Biochemist: The target is a DUF6894 domain-containing protein from Mesorhizobium: MPKFRFEFIEGLLKPAIFADMADRDEAVRQAKLAAKEAMLDGIVGGADPTSWVAKVYDEAGYLVATLGFHDLIAGSENSEQSEEMEEPGVMRSG

The starting design is a 63-residue minibinder: SKEEELREYMRRLEYDAMIAAALKEEAEEEDEEEAREIRRLIARAYRAMEILIQRMEAILRAQ

Where do they meet?

Structural biologist: Two binder helices lie against a mostly helical site. The target offers nonpolar side chains, including Leu33, Leu40, Ile43, Phe69 and Ile73, charged ones such as Lys36, Glu37 and Asp41, and a loop containing Gly46, Asp48, Pro49 and Thr50. All the structures and outcomes here come from computation, not experiment.

Biochemist: Take E25Y/E26W first. Binder Glu25 has no steady partner, while Glu26 forms a salt bridge with target Lys36. Is this step a help, a hindrance, or neither?

Structural biologist: A large predicted hindrance. The variant cannot be placed reliably on the target. Losing the charge pair may be responsible, though the edits are not tested separately.

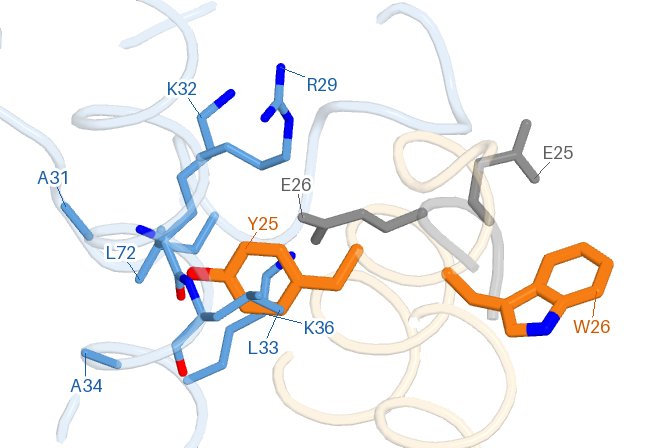
E25Y/E26W near target Arg29, Leu33 and Lys36, with old side chains gray, new ones orange and target residues blue. The close-ups each come from a single predicted structure, whose polar contacts are dashed; a bond that most other predictions lack is treated as absent in the text.

Biochemist: E26F/R55K replaces that same glutamate, plus binder Arg55, which hydrogen-bonds to the backbone of target Val44. How does it stack up against the baseline, our best design so far?

Structural biologist: Far behind in predicted binding, with no dependable pose. Phenylalanine cannot pair with a charge, and the shorter lysine may miss the backbone.

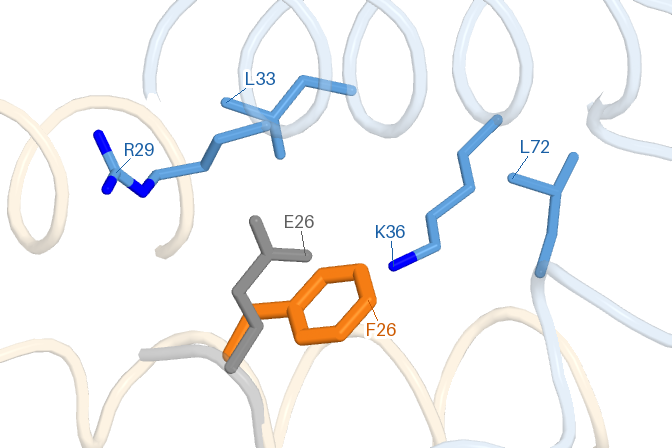
E26F beside target Arg29, Leu33, Lys36 and Leu72.

Biochemist: I only want variants that improve binding. Does A22D/E25A qualify? Binder Ala22 rests against target Ile73, and Glu25 is unengaged.

Structural biologist: It doesn't; predicted binding drops steeply, and the placement is uncertain. A carboxylate beside that isoleucine would probably shed water without gaining a partner.

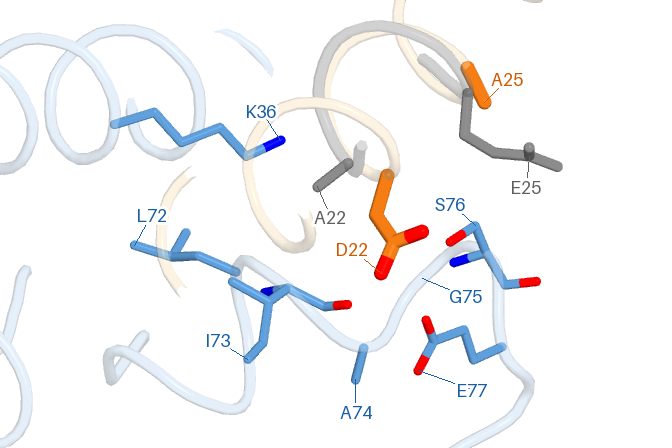
A22D/E25A near target Lys36, Leu72 and Ile73.

Biochemist: What is your verdict on Y15D/E25A? Along with the free glutamate, it replaces binder Tyr15, which nestles among target Ile43, Pro49, Thr50 and Phe69.

Structural biologist: A major hindrance in the model, leaving no clear arrangement. A small, charged aspartate seems a poor substitute for a ring covering a largely nonpolar patch.

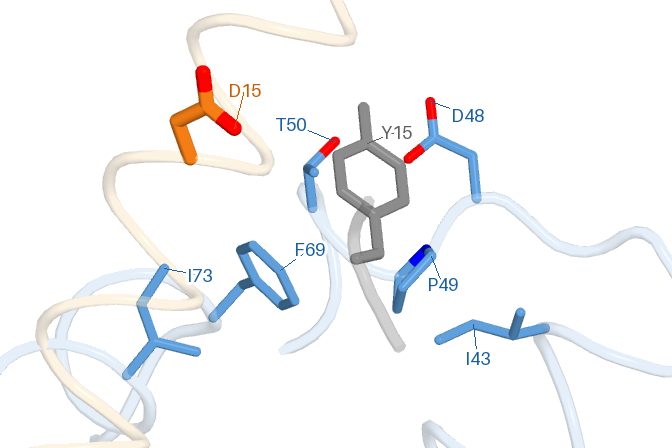
Y15D among target Ile43, Pro49, Thr50 and Phe69.

Biochemist: How does I19F/L52W compare? Binder Ile19 contacts target Lys36, Met39, Leu40 and Phe69, while binder Leu52 just grazes target Ile43.

Structural biologist: It is predicted to trail badly, and its contacts cannot be trusted. Both edits keep the positions nonpolar, so I suspect size or shape, especially in the close surroundings of position 19.

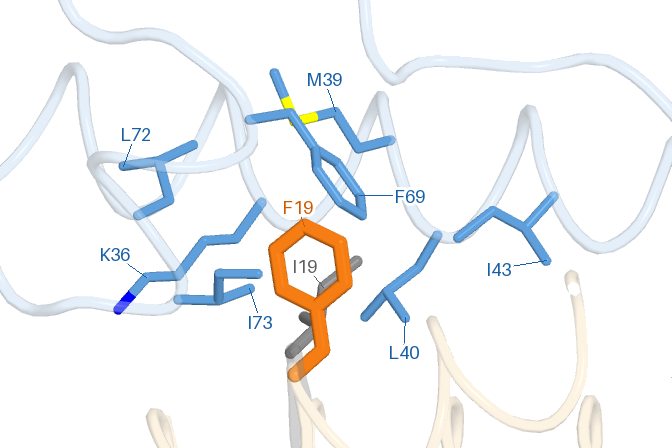
I19F among target Lys36, Met39, Leu40 and Phe69.

Biochemist: Does E25M/A45M make the cut? Binder Glu25 has no lasting contact, and Ala45 sits against target Leu40.

Structural biologist: No, expected binding falls sharply, and no settled complex emerges. Alanine allows a helix to approach closely, and methionine may hold it away.

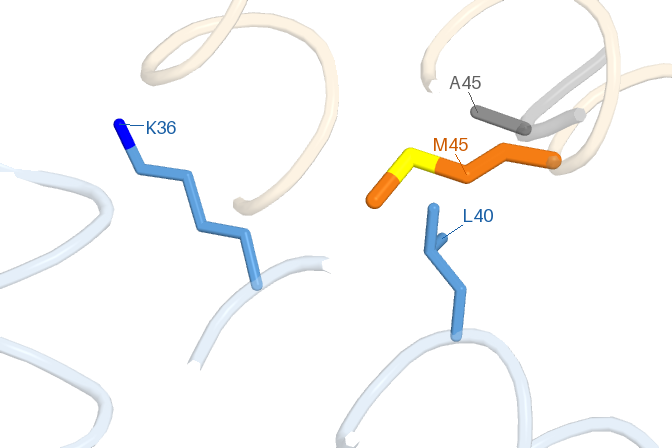
A45M beside target Lys36 and Leu40.

Biochemist: R44V/A45R changes that alanine and binder Arg44, which forms salt bridges with target Glu37 and Asp41. Help or hindrance?

Structural biologist: A severe computed hindrance, without a credible pose. Valine offers those acids no polar partner, and arginine at 45 could crowd target Leu40.

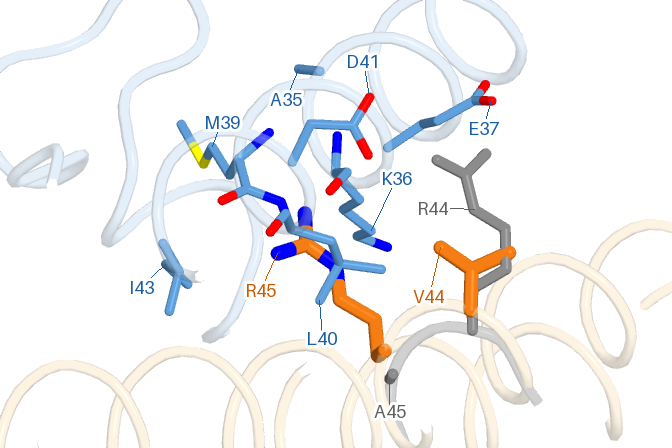
R44V/A45R near target Glu37, Leu40 and Asp41.

Biochemist: Where does E8I/R12G land against the baseline? Binder Glu8 brushes target Gly46, and binder Arg12 lies against target Ile43 and Gly46.

Structural biologist: Far ahead in predicted binding, so both edits enter the baseline. Ile8 settles against target Gly46, while Gly12 only skims target Ile43. Binder Arg11 gains a salt bridge to target Asp48, although binder Met18 and Ile19 lose contact with target Phe69. Removing a long side chain and adding a nonpolar one may seat the helix better against the loop, but neither edit can take the credit alone.

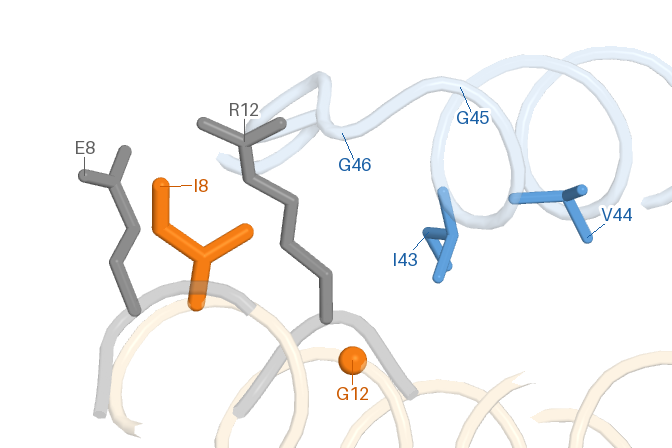
E8I/R12G beside target Ile43, Val44, Gly45 and Gly46.

Biochemist: From that baseline, does M18Y/E28F qualify? Binder Met18 touches target Ile73, and binder Glu28 has no regular partner.

Structural biologist: It doesn't; modelled binding is much weaker, and the pose is unresolved. A rigid tyrosine may fit less well than flexible methionine, though the edit at 28 could also matter.

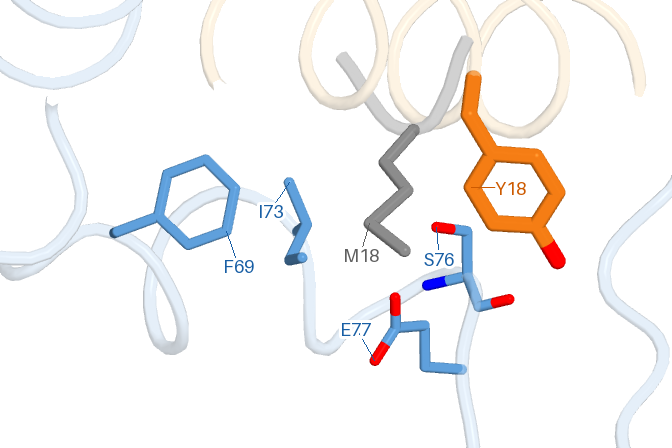
M18Y near target Phe69, Ile73, Ser76 and Glu77.

Biochemist: And your verdict on Y15D/E26Q? It replaces the binder's tyrosine by target Pro49 and Phe69, and its glutamate paired with target Lys36.

Structural biologist: A strong predicted hindrance, with no reliable docking. Giving up aromatic packing and a salt bridge together probably loosens the first helix at two separate points.

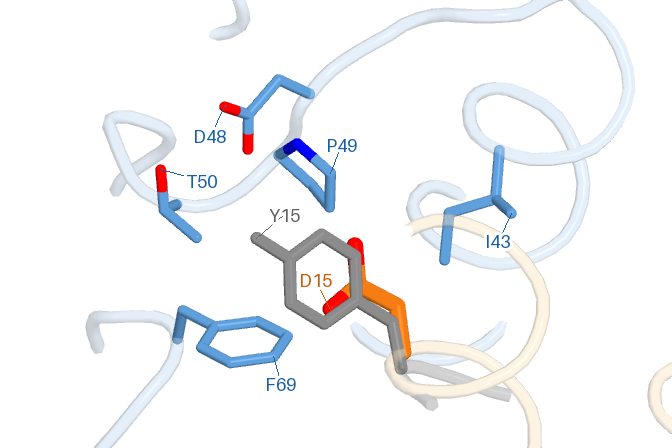
Y15D beside target Ile43, Asp48, Pro49 and Phe69.

Biochemist: How does Y15V/R44K fare? It alters the same tyrosine and the binder arginine that bridges target Glu37 and Asp41.

Structural biologist: Far behind the baseline, by prediction, and its position is in doubt. Valine is nonpolar and lysine positive, but they may lack the ring's reach and arginine's spread of hydrogen bonds.

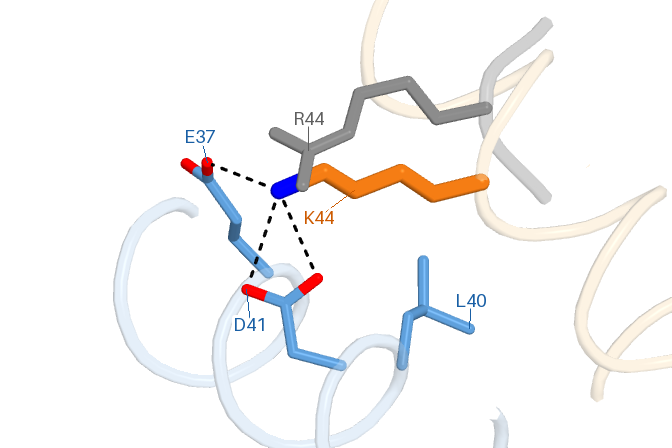
R44K facing target Glu37, Leu40 and Asp41.

Biochemist: Is L23F/E30I worth keeping? Binder Leu23 leans on target Lys36, and Glu30, in the binder's loop, pairs with target Arg29.

Structural biologist: No, computed binding goes down a long way, with no trustworthy interface. Isoleucine cannot keep the salt bridge, and phenylalanine may be awkward beside the lysine.

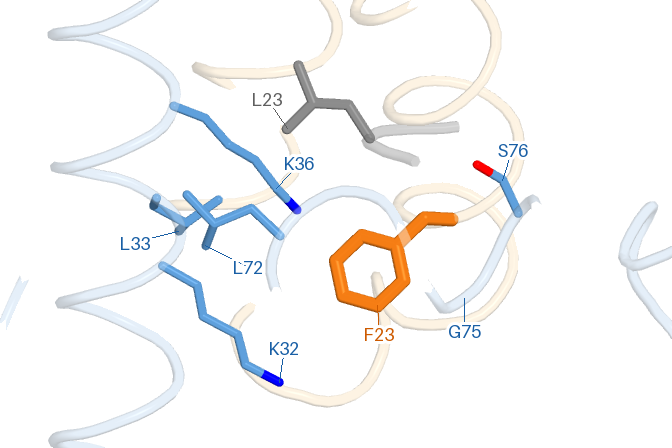
L23F near target Lys32, Leu33 and Lys36.

Biochemist: Does M18Y/E25L help or hurt? Binder Met18 meets target Ile73, and in this baseline binder Glu25 hydrogen-bonds to the backbone of target Ser76.

Structural biologist: It is predicted to hurt greatly, leaving the geometry unclear. Tyrosine at 18 again comes under suspicion, but leucine also forfeits that hydrogen bond.

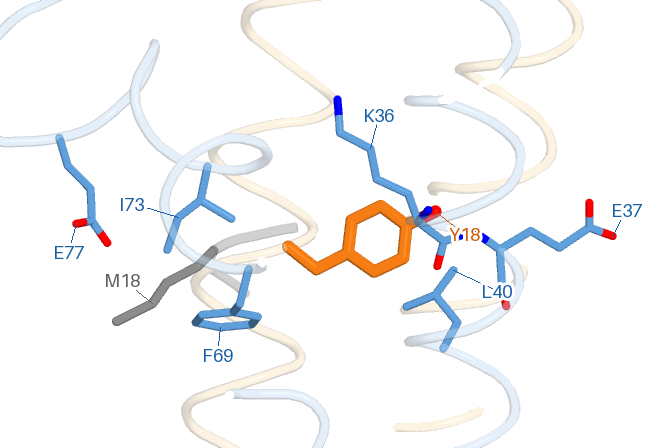
M18Y with target Phe69, Ile73 and Glu77.

Biochemist: How does A22R/R44H stack up? Binder Ala22 touches target Ile73, and binder Arg44 has its salt bridges to target Glu37 and Asp41.

Structural biologist: Ahead in predicted binding, and both edits are carried forward. Arg22 keeps the contact with target Ile73. His44 lies against target Glu37 and Leu40 and hydrogen-bonds to Asp41. Binder Leu41 also picks up target Leu40, while binder Ile8 and Ile19 lose their packing against target Gly46 and Met39, respectively. A snugger fit around that leucine may outweigh the lost salt bridges, and arginine's hydrocarbon stem may suit the isoleucine. Their shares cannot be separated.

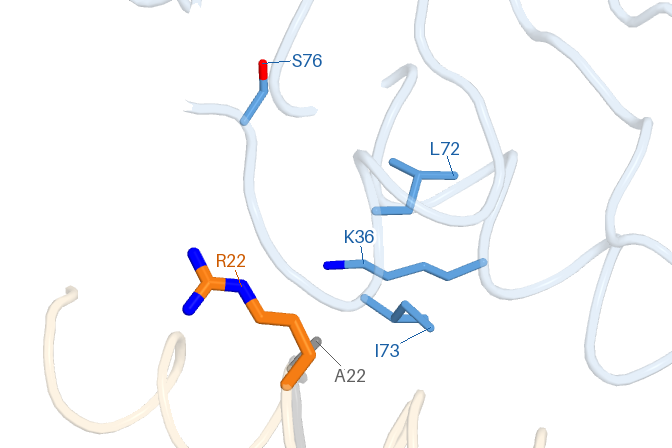
A22R near target Lys36, Leu72, Ile73 and Ser76.

Biochemist: Does L23I/L52Y improve on this new baseline? Binder Leu23 contacts target Lys36, and binder Leu52 lightly brushes target Ile43 and Val44.

Structural biologist: It doesn't; predicted binding plunges, and no pose is convincing. Isoleucine branches close to the backbone and tyrosine adds bulk, but those modest contacts do not really explain the loss.

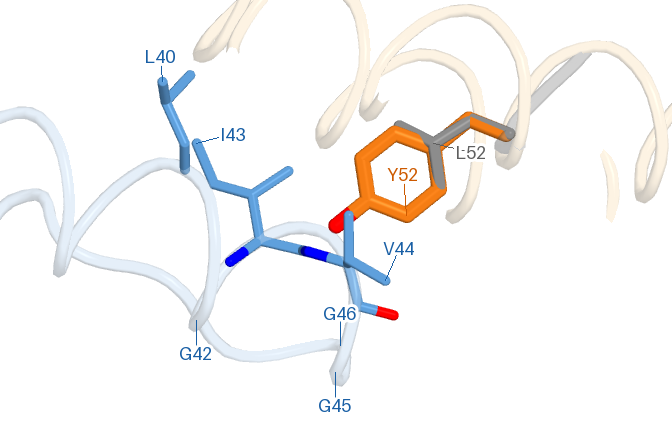
L52Y near target Leu40, Ile43 and Val44.

Biochemist: What is the verdict on D16W/L41W? Binder Asp16 sits against target Leu40 and Ile43, and binder Leu41 against target Leu33, Glu37 and Leu40.

Structural biologist: A large hindrance in the prediction, with no definite placement. Both positions already touch the target, so there may be too little room for tryptophans.

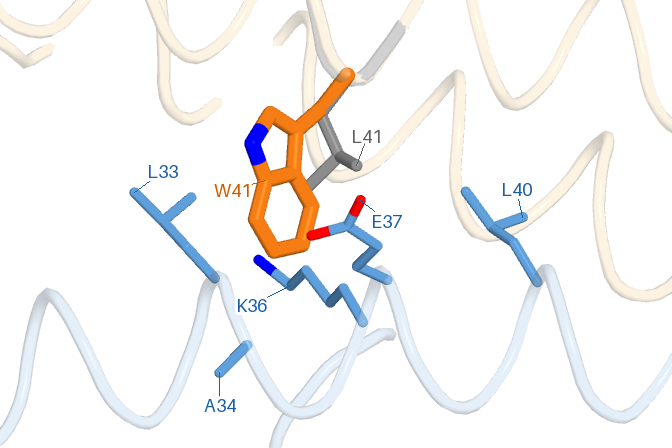
L41W among target Leu33, Glu37 and Leu40.

Biochemist: Where does E26N/L41Q rank? It changes that same binder leucine and the glutamate paired with target Lys36.

Structural biologist: Far behind on modelled binding, and I cannot assign new contacts. Asparagine removes the charge, and glutamine probably puts a polar group where nonpolar packing is preferred.

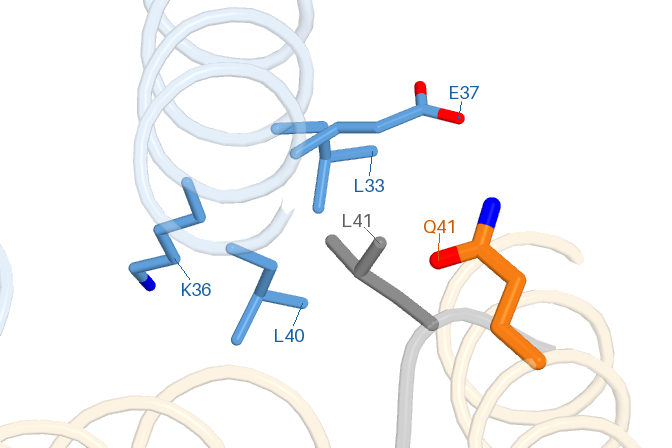
L41Q beside target Leu33, Lys36, Glu37 and Leu40.

Biochemist: Does I19W/R22I earn a place? Binder Ile19 now touches target Lys36 and Leu40, and binder Arg22 touches target Ile73.

Structural biologist: No, expected binding is far lower, with the complex poorly defined. Both steps that put an aromatic ring at 19 fare badly, which suggests limited space, although each includes another edit.

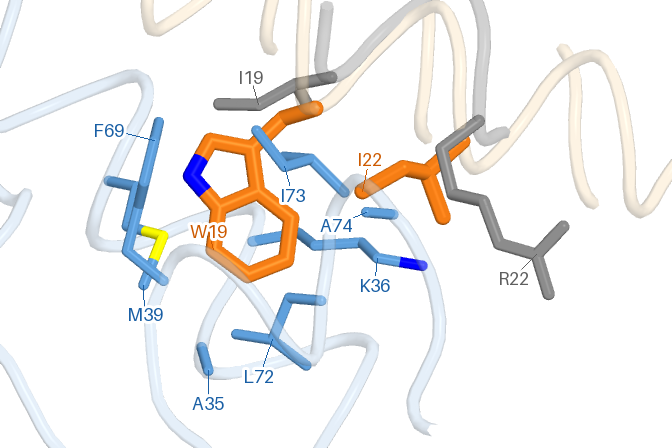
I19W/R22I near target Lys36, Met39, Phe69 and Ile73.

Biochemist: Is R11K/Y15H a help, a hindrance, or neither? Binder Arg11 pairs with target Asp48, and binder Tyr15 still covers target Ile43, Pro49, Thr50 and Phe69.

Structural biologist: A heavy predicted hindrance, with no secure pose. Histidine's smaller, more polar ring may cover the patch poorly, and lysine may not reproduce arginine's geometry.

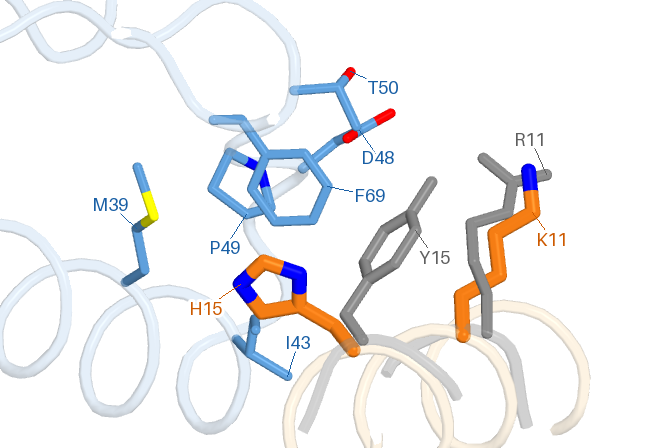
R11K/Y15H near target Ile43, Asp48, Pro49 and Phe69.

Biochemist: Which design ranks highest overall?

Structural biologist: The one carrying E8I/R12G/A22R/R44H. It is predicted to bind far better than the start, and its interface is modelled with confidence.

Its sequence is: SKEEELRIYMRGLEYDAMIAARLKEEAEEEDEEEAREIRRLIAHAYRAMEILIQRMEAILRAQ

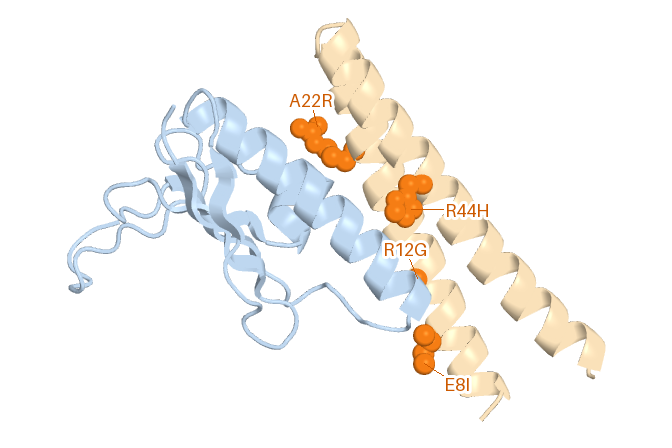
The whole final complex, with the target pale blue, the binder pale orange and the side chains that differ from the start as orange spheres.

Biochemist: So what does this target want from a binder?

Structural biologist: On the binder's first helix, the predictions favor Tyr15 over the target's Ile43, Pro49, Thr50 and Phe69. Medium-sized nonpolar side chains follow: Met18 against target Ile73, Ile19 against target Lys36 and Leu40, and Leu23 against that same lysine. Salt bridges flank this packing, from binder Arg11 to target Asp48 and from binder Glu26 to target Lys36.

On the second helix, they favor nonpolar Leu41 and small Ala45 around target Leu40, with hydrogen bonds from binder His44 to target Asp41 and from binder Arg55 to the backbone of target Val44. The computed gains belong to pairs of binder residues: Ile8 with Gly12 by the target's loop, and Arg22 with His44.

The predictions argue against a smaller residue at binder position 15, aromatic bulk at 18, 19, 41 or 52, long side chains at 45, an acid at 22, and loss of the negative charge at 26. Since every step pairs two edits, each of those cautions is an inference. Overall, the models favor closely sized nonpolar side chains in the middle of the site, with matching charges and hydrogen bonds around its edge.